# Mutations at the interface of a nanobody and a DUF4065 domain-containing protein

The surface that the nanobody covers on its target, a DUF4065 domain-containing protein from Eubacteriales, is largely helical, with nonpolar and aromatic side chains lying among charged ones. No binding measurements enter this account, and every structure and effect is a prediction.

Target sequence: MYTVIDVAKYIILFCKEHGYSISNLKLQKLLYFVQAQFLLIRNQPAFKETIEAWDFGPVVPVAYQFFKFWGNAEIPSLVAEGAKEKILESDQAVMNEILEECAPYPASRLVEITHRQTPWREAYQKNRNNIITQMSIEEYFKNN

Starting nanobody: EVQLVESGGGLVQAGGSLRLSCVASGIDTRLIHMAWYRQPPGNERDWVATIKRFLYMEADSVKGRFTVSRDNAKNTLYLQMNSLEPEDTATYYCWDSKRKIWGQGTLVTVSS

Residues are numbered sequentially along each chain, without an antibody numbering scheme. Most contacts come from the nanobody's CDR2, which includes positions 52 to 58. Each mutant is made from, and compared with, the parent, meaning the best design up to that point.

## L55K

The nanobody's Leu55 rests against target Phe33, Glu101, Cys102, Tyr105, Leu110 and Ile113, and its backbone donates a hydrogen bond to Glu101. Binding after L55K is predicted to be much weaker. The mutant has no reliable bound structure, probably because this mostly nonpolar pocket cannot compensate a buried charge.

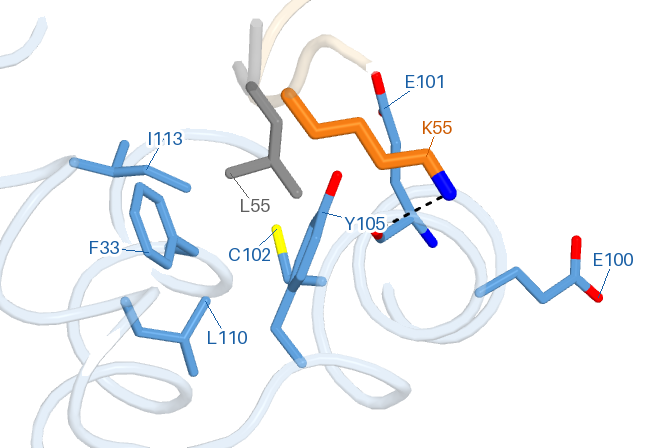
L55K beside target Phe33, Tyr105, Leu110 and Ile113, with the old side chain gray, the new one orange and target residues blue. Each close-up shows one of several predicted models, with close polar atoms joined by dashes; the text goes by what most predictions agree on, which may be fewer bonds.

## R53K and F54W

Arg53 of CDR2 forms a salt bridge with target Glu97. Phe54 sits among target Phe33, Ala36, Gln37, Leu40, Ile98 and Phe141. Both bond to Glu101 through their backbones, and Phe54 also to Gln117. If this pair is tested, it should come out behind the parent. Lys53 preserves the salt bridge, and the nanobody's Arg30 gains a hydrogen bond to the backbone of target Asn144. Trp54, however, touches Glu101 while losing Phe33 and Gln117, which suggests that the larger ring sits differently.

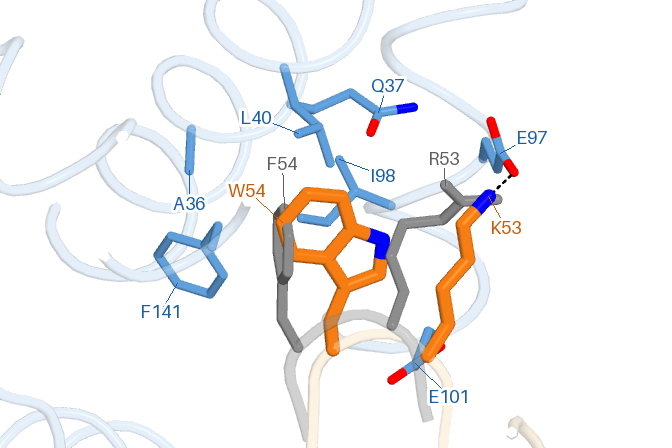
R53K and F54W near target Gln37, Glu97, Ile98 and Phe141.

## K52V

Lys52 of CDR2 lies against target Glu101. The prediction for K52V is that binding goes down sharply. No dependable complex emerges, so the cause is unclear; a short side chain branched next to the backbone may cover Glu101 poorly or distort the loop.

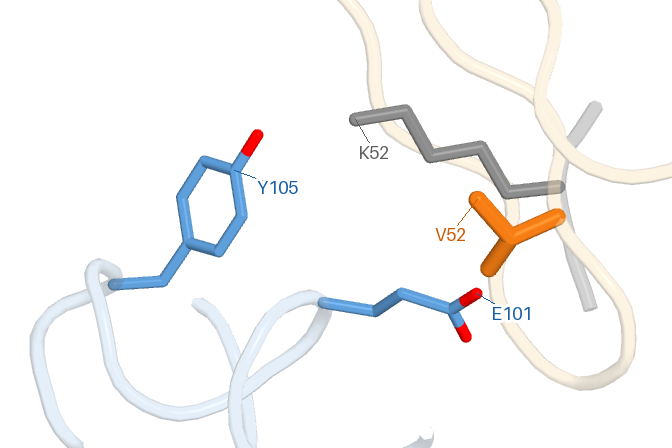
K52V beside target Glu101 and Tyr105.

## K52R and F54H

These mutations replace the lysine touching target Glu101 and the phenyl ring lodged between target Phe33, Ile98 and Phe141. Binding after both is computed to be far weaker. The model cannot place this mutant with confidence. A smaller, more polar histidine plausibly suits the pocket poorly, although Arg52 may also contribute.

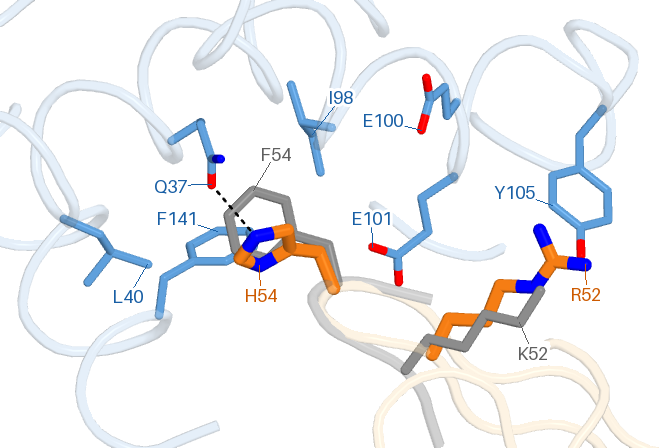
K52R and F54H near target Ile98, Glu101, Tyr105 and Phe141.

## F54W

Here tryptophan alone replaces Phe54, whose target pocket includes Phe33, Ala36 and Leu40. If tested, this mutant should come out far behind the parent. Its binding mode is unresolved, and the indole may be too bulky. The same mutation fares less badly alongside R53K, hinting that Lys53 helps in that background.

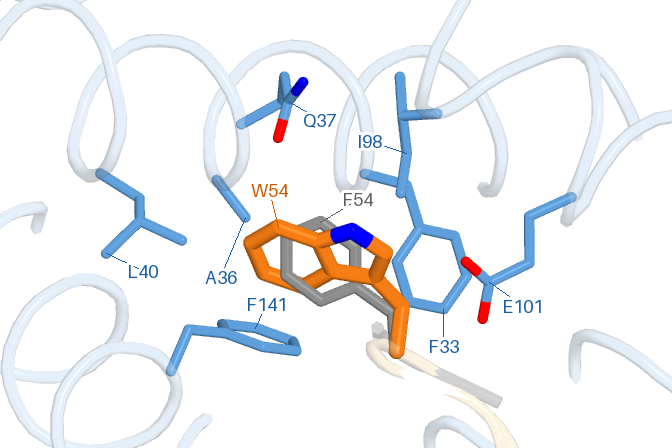
F54W among target Phe33, Ala36, Leu40 and Phe141.

## F54N

This mutation puts a small amide where Phe54 meets target Phe33, Ile98 and Phe141. Expected binding falls steeply with F54N. No convincing complex forms in the model, probably because asparagine leaves space unfilled and brings polar atoms into nonpolar surroundings.

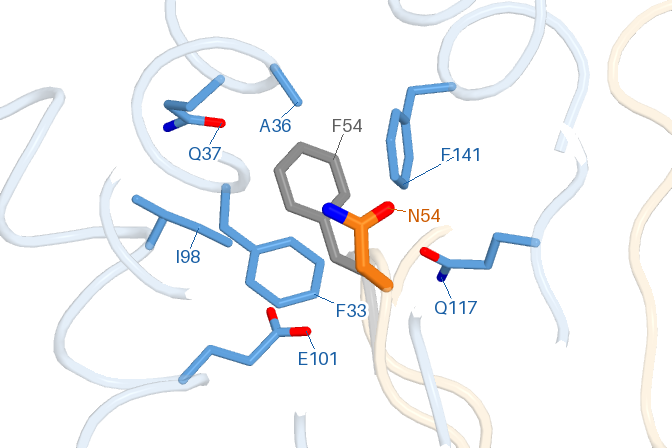
F54N laid onto the parent's pose, near target Phe33, Ile98 and Phe141.

## R30Q and L55E

Arg30 of CDR1 touches target Leu40, while Leu55 occupies the pocket bordered by target Glu101, Leu110 and Ile113. Binding after this pair is predicted to be much weaker. The mutant finds no settled position. Burying a carboxylate beside Glu101 is the likelier cause, though R30Q is not examined alone.

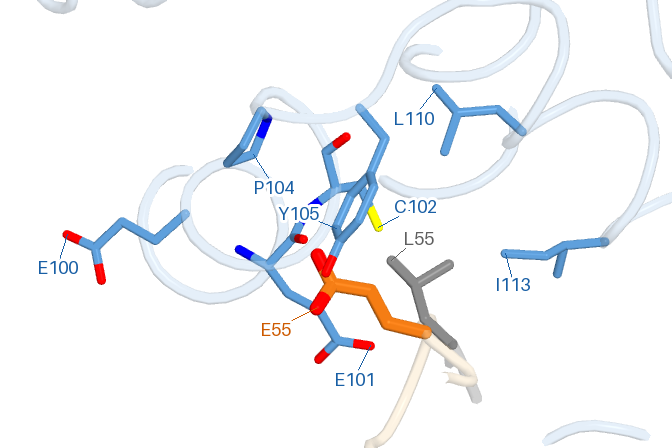
L55E laid onto the parent's pose, near target Glu101, Tyr105, Leu110 and Ile113.

## F54L and Y56T

Phe54 fills the pocket around target Phe33. Tyr56, also in CDR2, lies against target Ile113 and Arg116, with hydrogen bonds to the Ile113 backbone, to Arg116 and, through its own backbone, to Arg109. If tested, this mutant should trail the parent by a wide margin. Leu54 still reaches Phe33, Ile98 and Phe141 but misses Ala36, Gln37 and Leu40, and Thr56 retains only the bond to Arg109. Reduced packing at either site could be responsible.

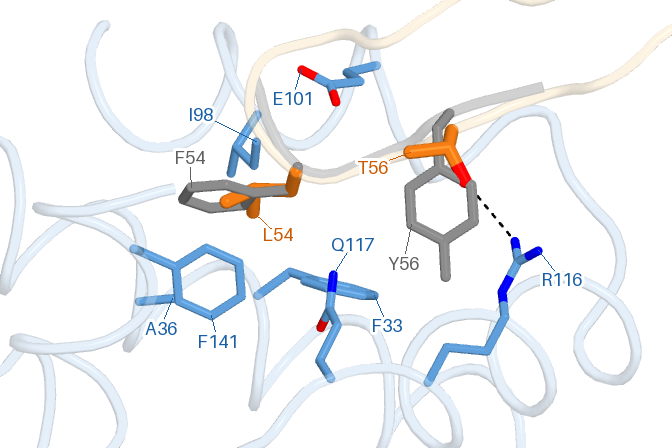
F54L and Y56T near target Phe33, Ile98, Arg116 and Phe141.

## R53Y

The nanobody's Arg53 pairs its charge with target Glu97 and bonds through its backbone to Glu101. With R53Y, predicted binding drops sharply. Tyr53 hydrogen-bonds to Glu97 and touches Ile98 and Glu101, and the nanobody's Tyr56 exchanges its hydrogen bond with Arg116 for one with target Tyr140. The salt bridge disappears, as do the backbone bonds from positions 53, 54 and 55 to Glu101. The new ring apparently displaces the loop from this anchor.

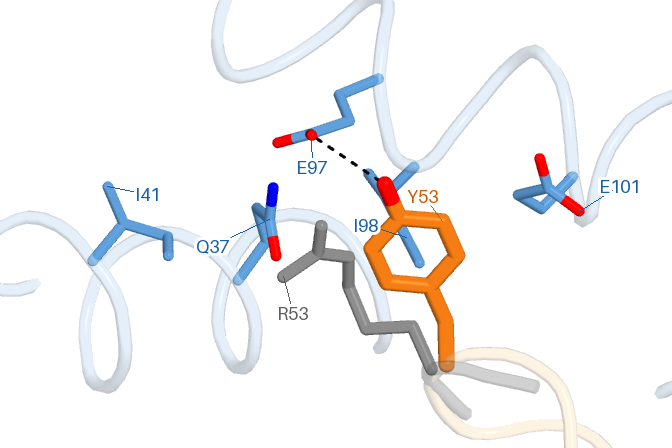
R53Y beside target Glu97, Ile98 and Glu101.

## R53N and F54K

These mutations replace the nanobody's partner for target Glu97 and the ring that contacts target Phe33 and Phe141. Binding afterwards is modelled as far weaker. The complex is too uncertain to read, but a lost salt bridge and a charge in a nonpolar pocket are both plausible causes.

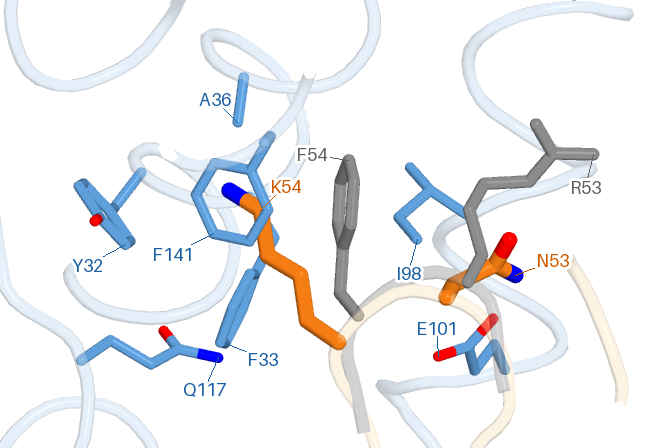
R53N and F54K laid onto the parent's pose, near target Phe33, Ile98, Glu101 and Phe141.

## L55D

Aspartate replaces the leucine enclosed by target Phe33, Cys102, Tyr105, Leu110 and Ile113. If tested, L55D should come out well behind the parent. No trustworthy placement is found. Together with L55K, this suggests that the pocket disfavors charge of either sign.

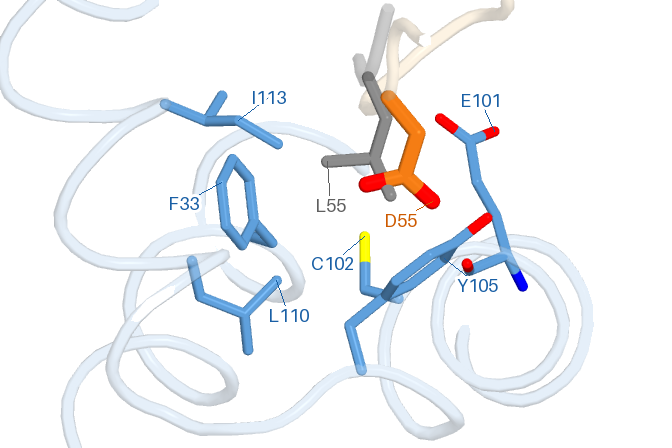
L55D laid onto the parent's pose, among target Phe33, Cys102, Leu110 and Ile113.

## F54L and L55R

The nanobody's Phe54 and Leu55 fill adjoining pockets that share target Phe33. The expectation for this pair is a large loss of binding. The bound arrangement is undefined. Because Leu54 still allows a complex when paired with Thr56, the long, charged Arg55 is the more likely disruptor.

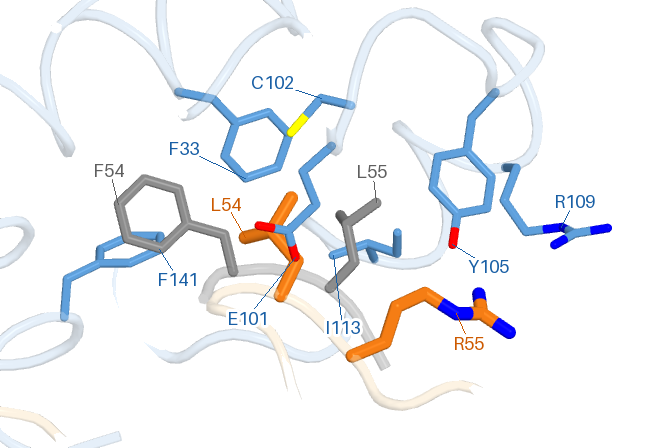
F54L and L55R near target Phe33, Tyr105, Ile113 and Phe141.

## Y56F

This mutation removes the hydroxyl from Tyr56, which lies against target Ile113 and Arg116 and hydrogen-bonds with both. Binding after Y56F is predicted to be stronger, and the mutant becomes the parent. Phe56 gives up those hydrogen bonds but keeps the packing and the backbone bond to Arg109, while the nanobody's Lys52 gains a hydrogen bond to target Tyr105. The ring seems to be what matters; the hydroxyl's bonds may not repay the cost of removing it from water.

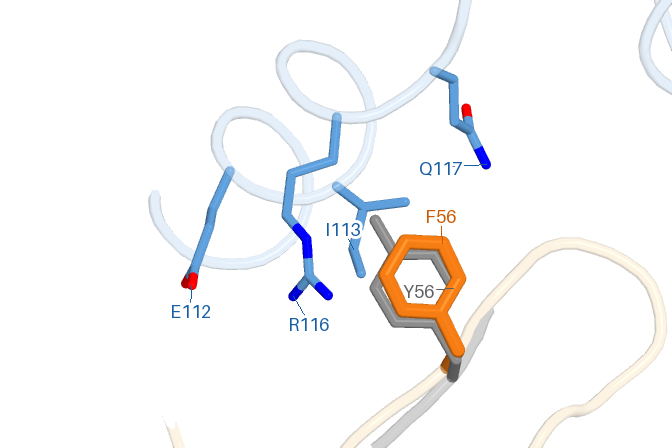
Y56F beside target Ile113, Arg116 and Gln117.

## K52Y and E58L

In the Y56F parent, Lys52 touches target Glu101 and bonds to Tyr105, and Glu58 of CDR2 forms a salt bridge with target Arg116. If tested, this mutant should fall far short of the parent. Tyr52 stays against Glu101 without the Tyr105 bond, and Leu58 only grazes Arg116. The nanobody's Met57 picks up target Arg109, while Arg53 no longer packs against Glu97. Loss of the Arg116 salt bridge is a likely contributor.

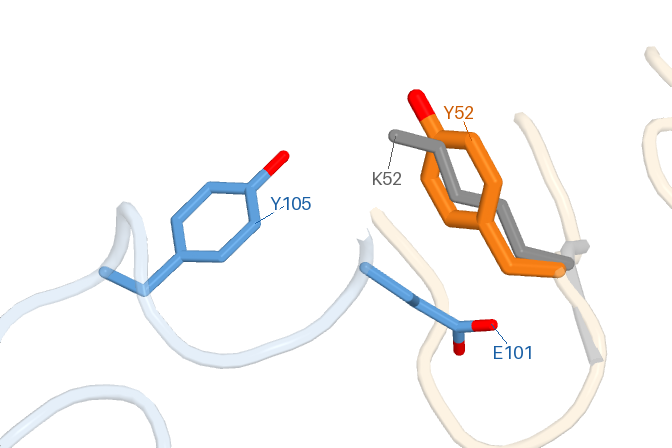
K52Y beside target Glu101 and Tyr105.

## K52R and E58F

These mutations again replace the lysine contacting target Glu101 and Tyr105 and the glutamate paired with target Arg116. Computed binding goes down steeply. Arg52 keeps only Glu101, and Phe58 has no lasting contact. Phe56 also loses target Ile113, and framework Asn72 loses a hydrogen bond to the backbone of target Lys142. This again points to the value of Glu58, although both mutants lacking it also alter position 52.

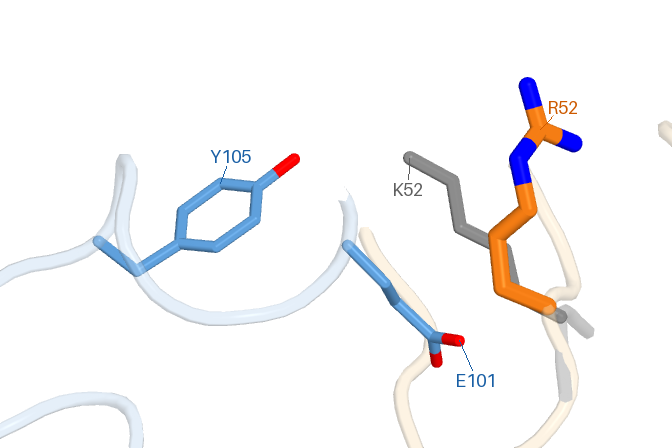
K52R beside target Glu101 and Tyr105.

## R53G and F56G

The nanobody's Arg53 engages target Glu97, and Phe56 covers target Ile113 and Arg116. Binding with glycine at both positions is predicted to be much weaker. No credible complex results. Removing these side chains presumably sacrifices their contacts and makes the loop more flexible.

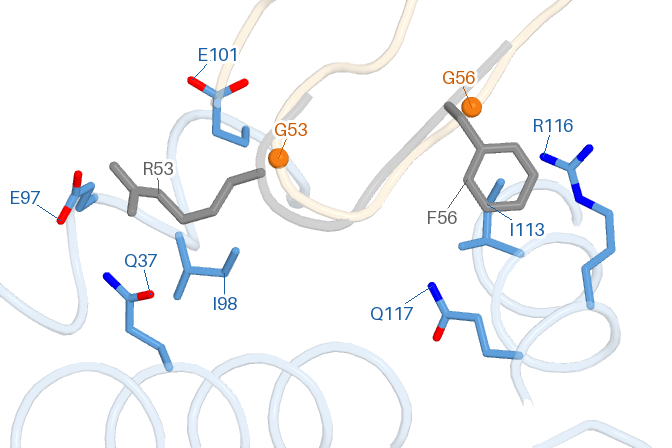
R53G and F56G near target Glu97, Glu101, Ile113 and Arg116.

## R30K and L55V

In this parent, Arg30 only brushes target Leu40 and Phe141, whereas Leu55 reaches Phe33 and Leu110 within its pocket. If tested, the mutant should come out behind the parent. Lys30 bonds to the backbone of target Lys142, while the nanobody's Asn72 loses that bond and Lys52 loses its bond to Tyr105. Val55 retains Glu101, Cys102, Tyr105 and Ile113 but not Phe33 or Leu110. Valine probably has suitable chemistry but too little reach, though its effect is not separated from that of R30K.

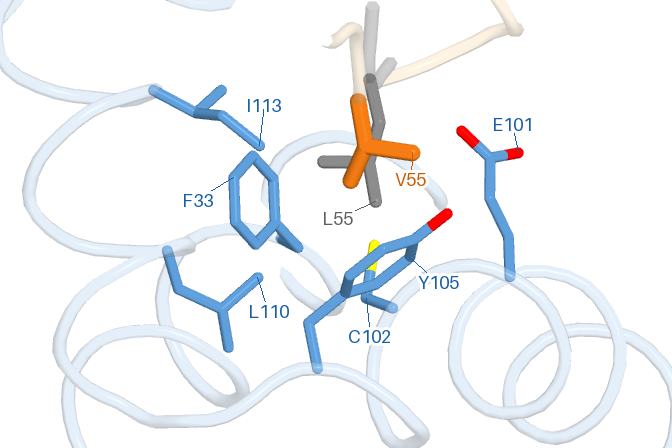
L55V among target Phe33, Tyr105, Leu110 and Ile113.

## K52L and R53K

The nanobody's Lys52 contacts target Glu101 and Tyr105, and Arg53 contacts Glu97 and, through its backbone, Glu101. Predicted binding goes up with this pair, and both mutations are kept. Leu52 lies against Glu101 without the Tyr105 bond, so neither that bond nor a charge here appears essential. Lys53 preserves the salt bridge and backbone bond, and adds a hydrogen bond to target Gln37 and packing against Ile98. The slimmer lysine may fit better, but the gain cannot be assigned to either mutation.

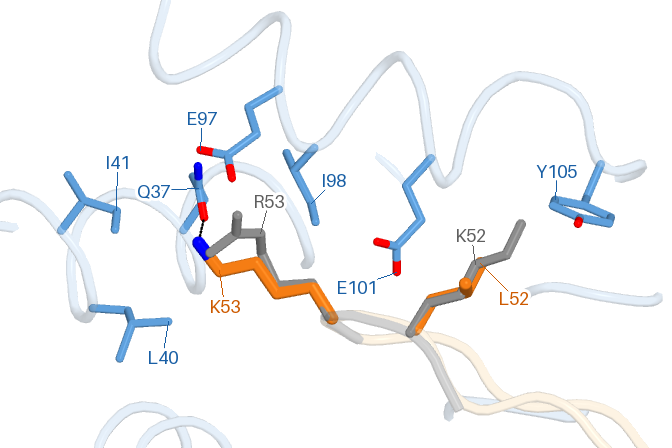
K52L and R53K near target Gln37, Glu97, Ile98 and Glu101.

## The resulting design

The best design carries K52L, R53K and Y56F. It is predicted to bind far better than the starting nanobody, and its interface is modelled with confidence.

Final nanobody: EVQLVESGGGLVQAGGSLRLSCVASGIDTRLIHMAWYRQPPGNERDWVATILKFLFMEADSVKGRFTVSRDNAKNTLYLQMNSLEPEDTATYYCWDSKRKIWGQGTLVTVSS

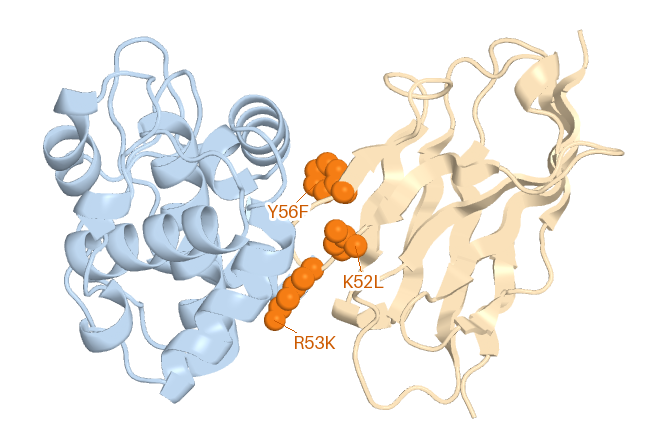
The whole final complex, with the target pale blue, the nanobody pale orange and the side chains that differ from the start as orange spheres.

## What the predictions favor on this target

CDR2 carries the interface, with Phe54 and Leu55 at its center. The predictions favor phenylalanine in the target pocket formed by Phe33, Ala36, Gln37, Leu40, Ile98 and Phe141, and leucine in the adjoining one lined by Cys102, Tyr105, Leu110 and Ile113. The backbone of nanobody positions 53 to 55 should remain bonded to target Glu101.

Around this core, they favor a positive side chain at position 53 for target Glu97, phenylalanine over tyrosine at 56 against target Ile113 and Arg116, and probably glutamate at 58 for Arg116. Leucine suits position 52, at least alongside Lys53. Met57 against target Tyr105, and framework Arg70 and Asn72 along the target's C-terminal backbone, are never varied, so their importance is unknown.

The changes to avoid are charge at 55, polar or oversized side chains at 54, valine at 52 and tyrosine at 53. Mutants that shrink the side chains at 54, 55 or 56 are also consistently predicted to bind less well.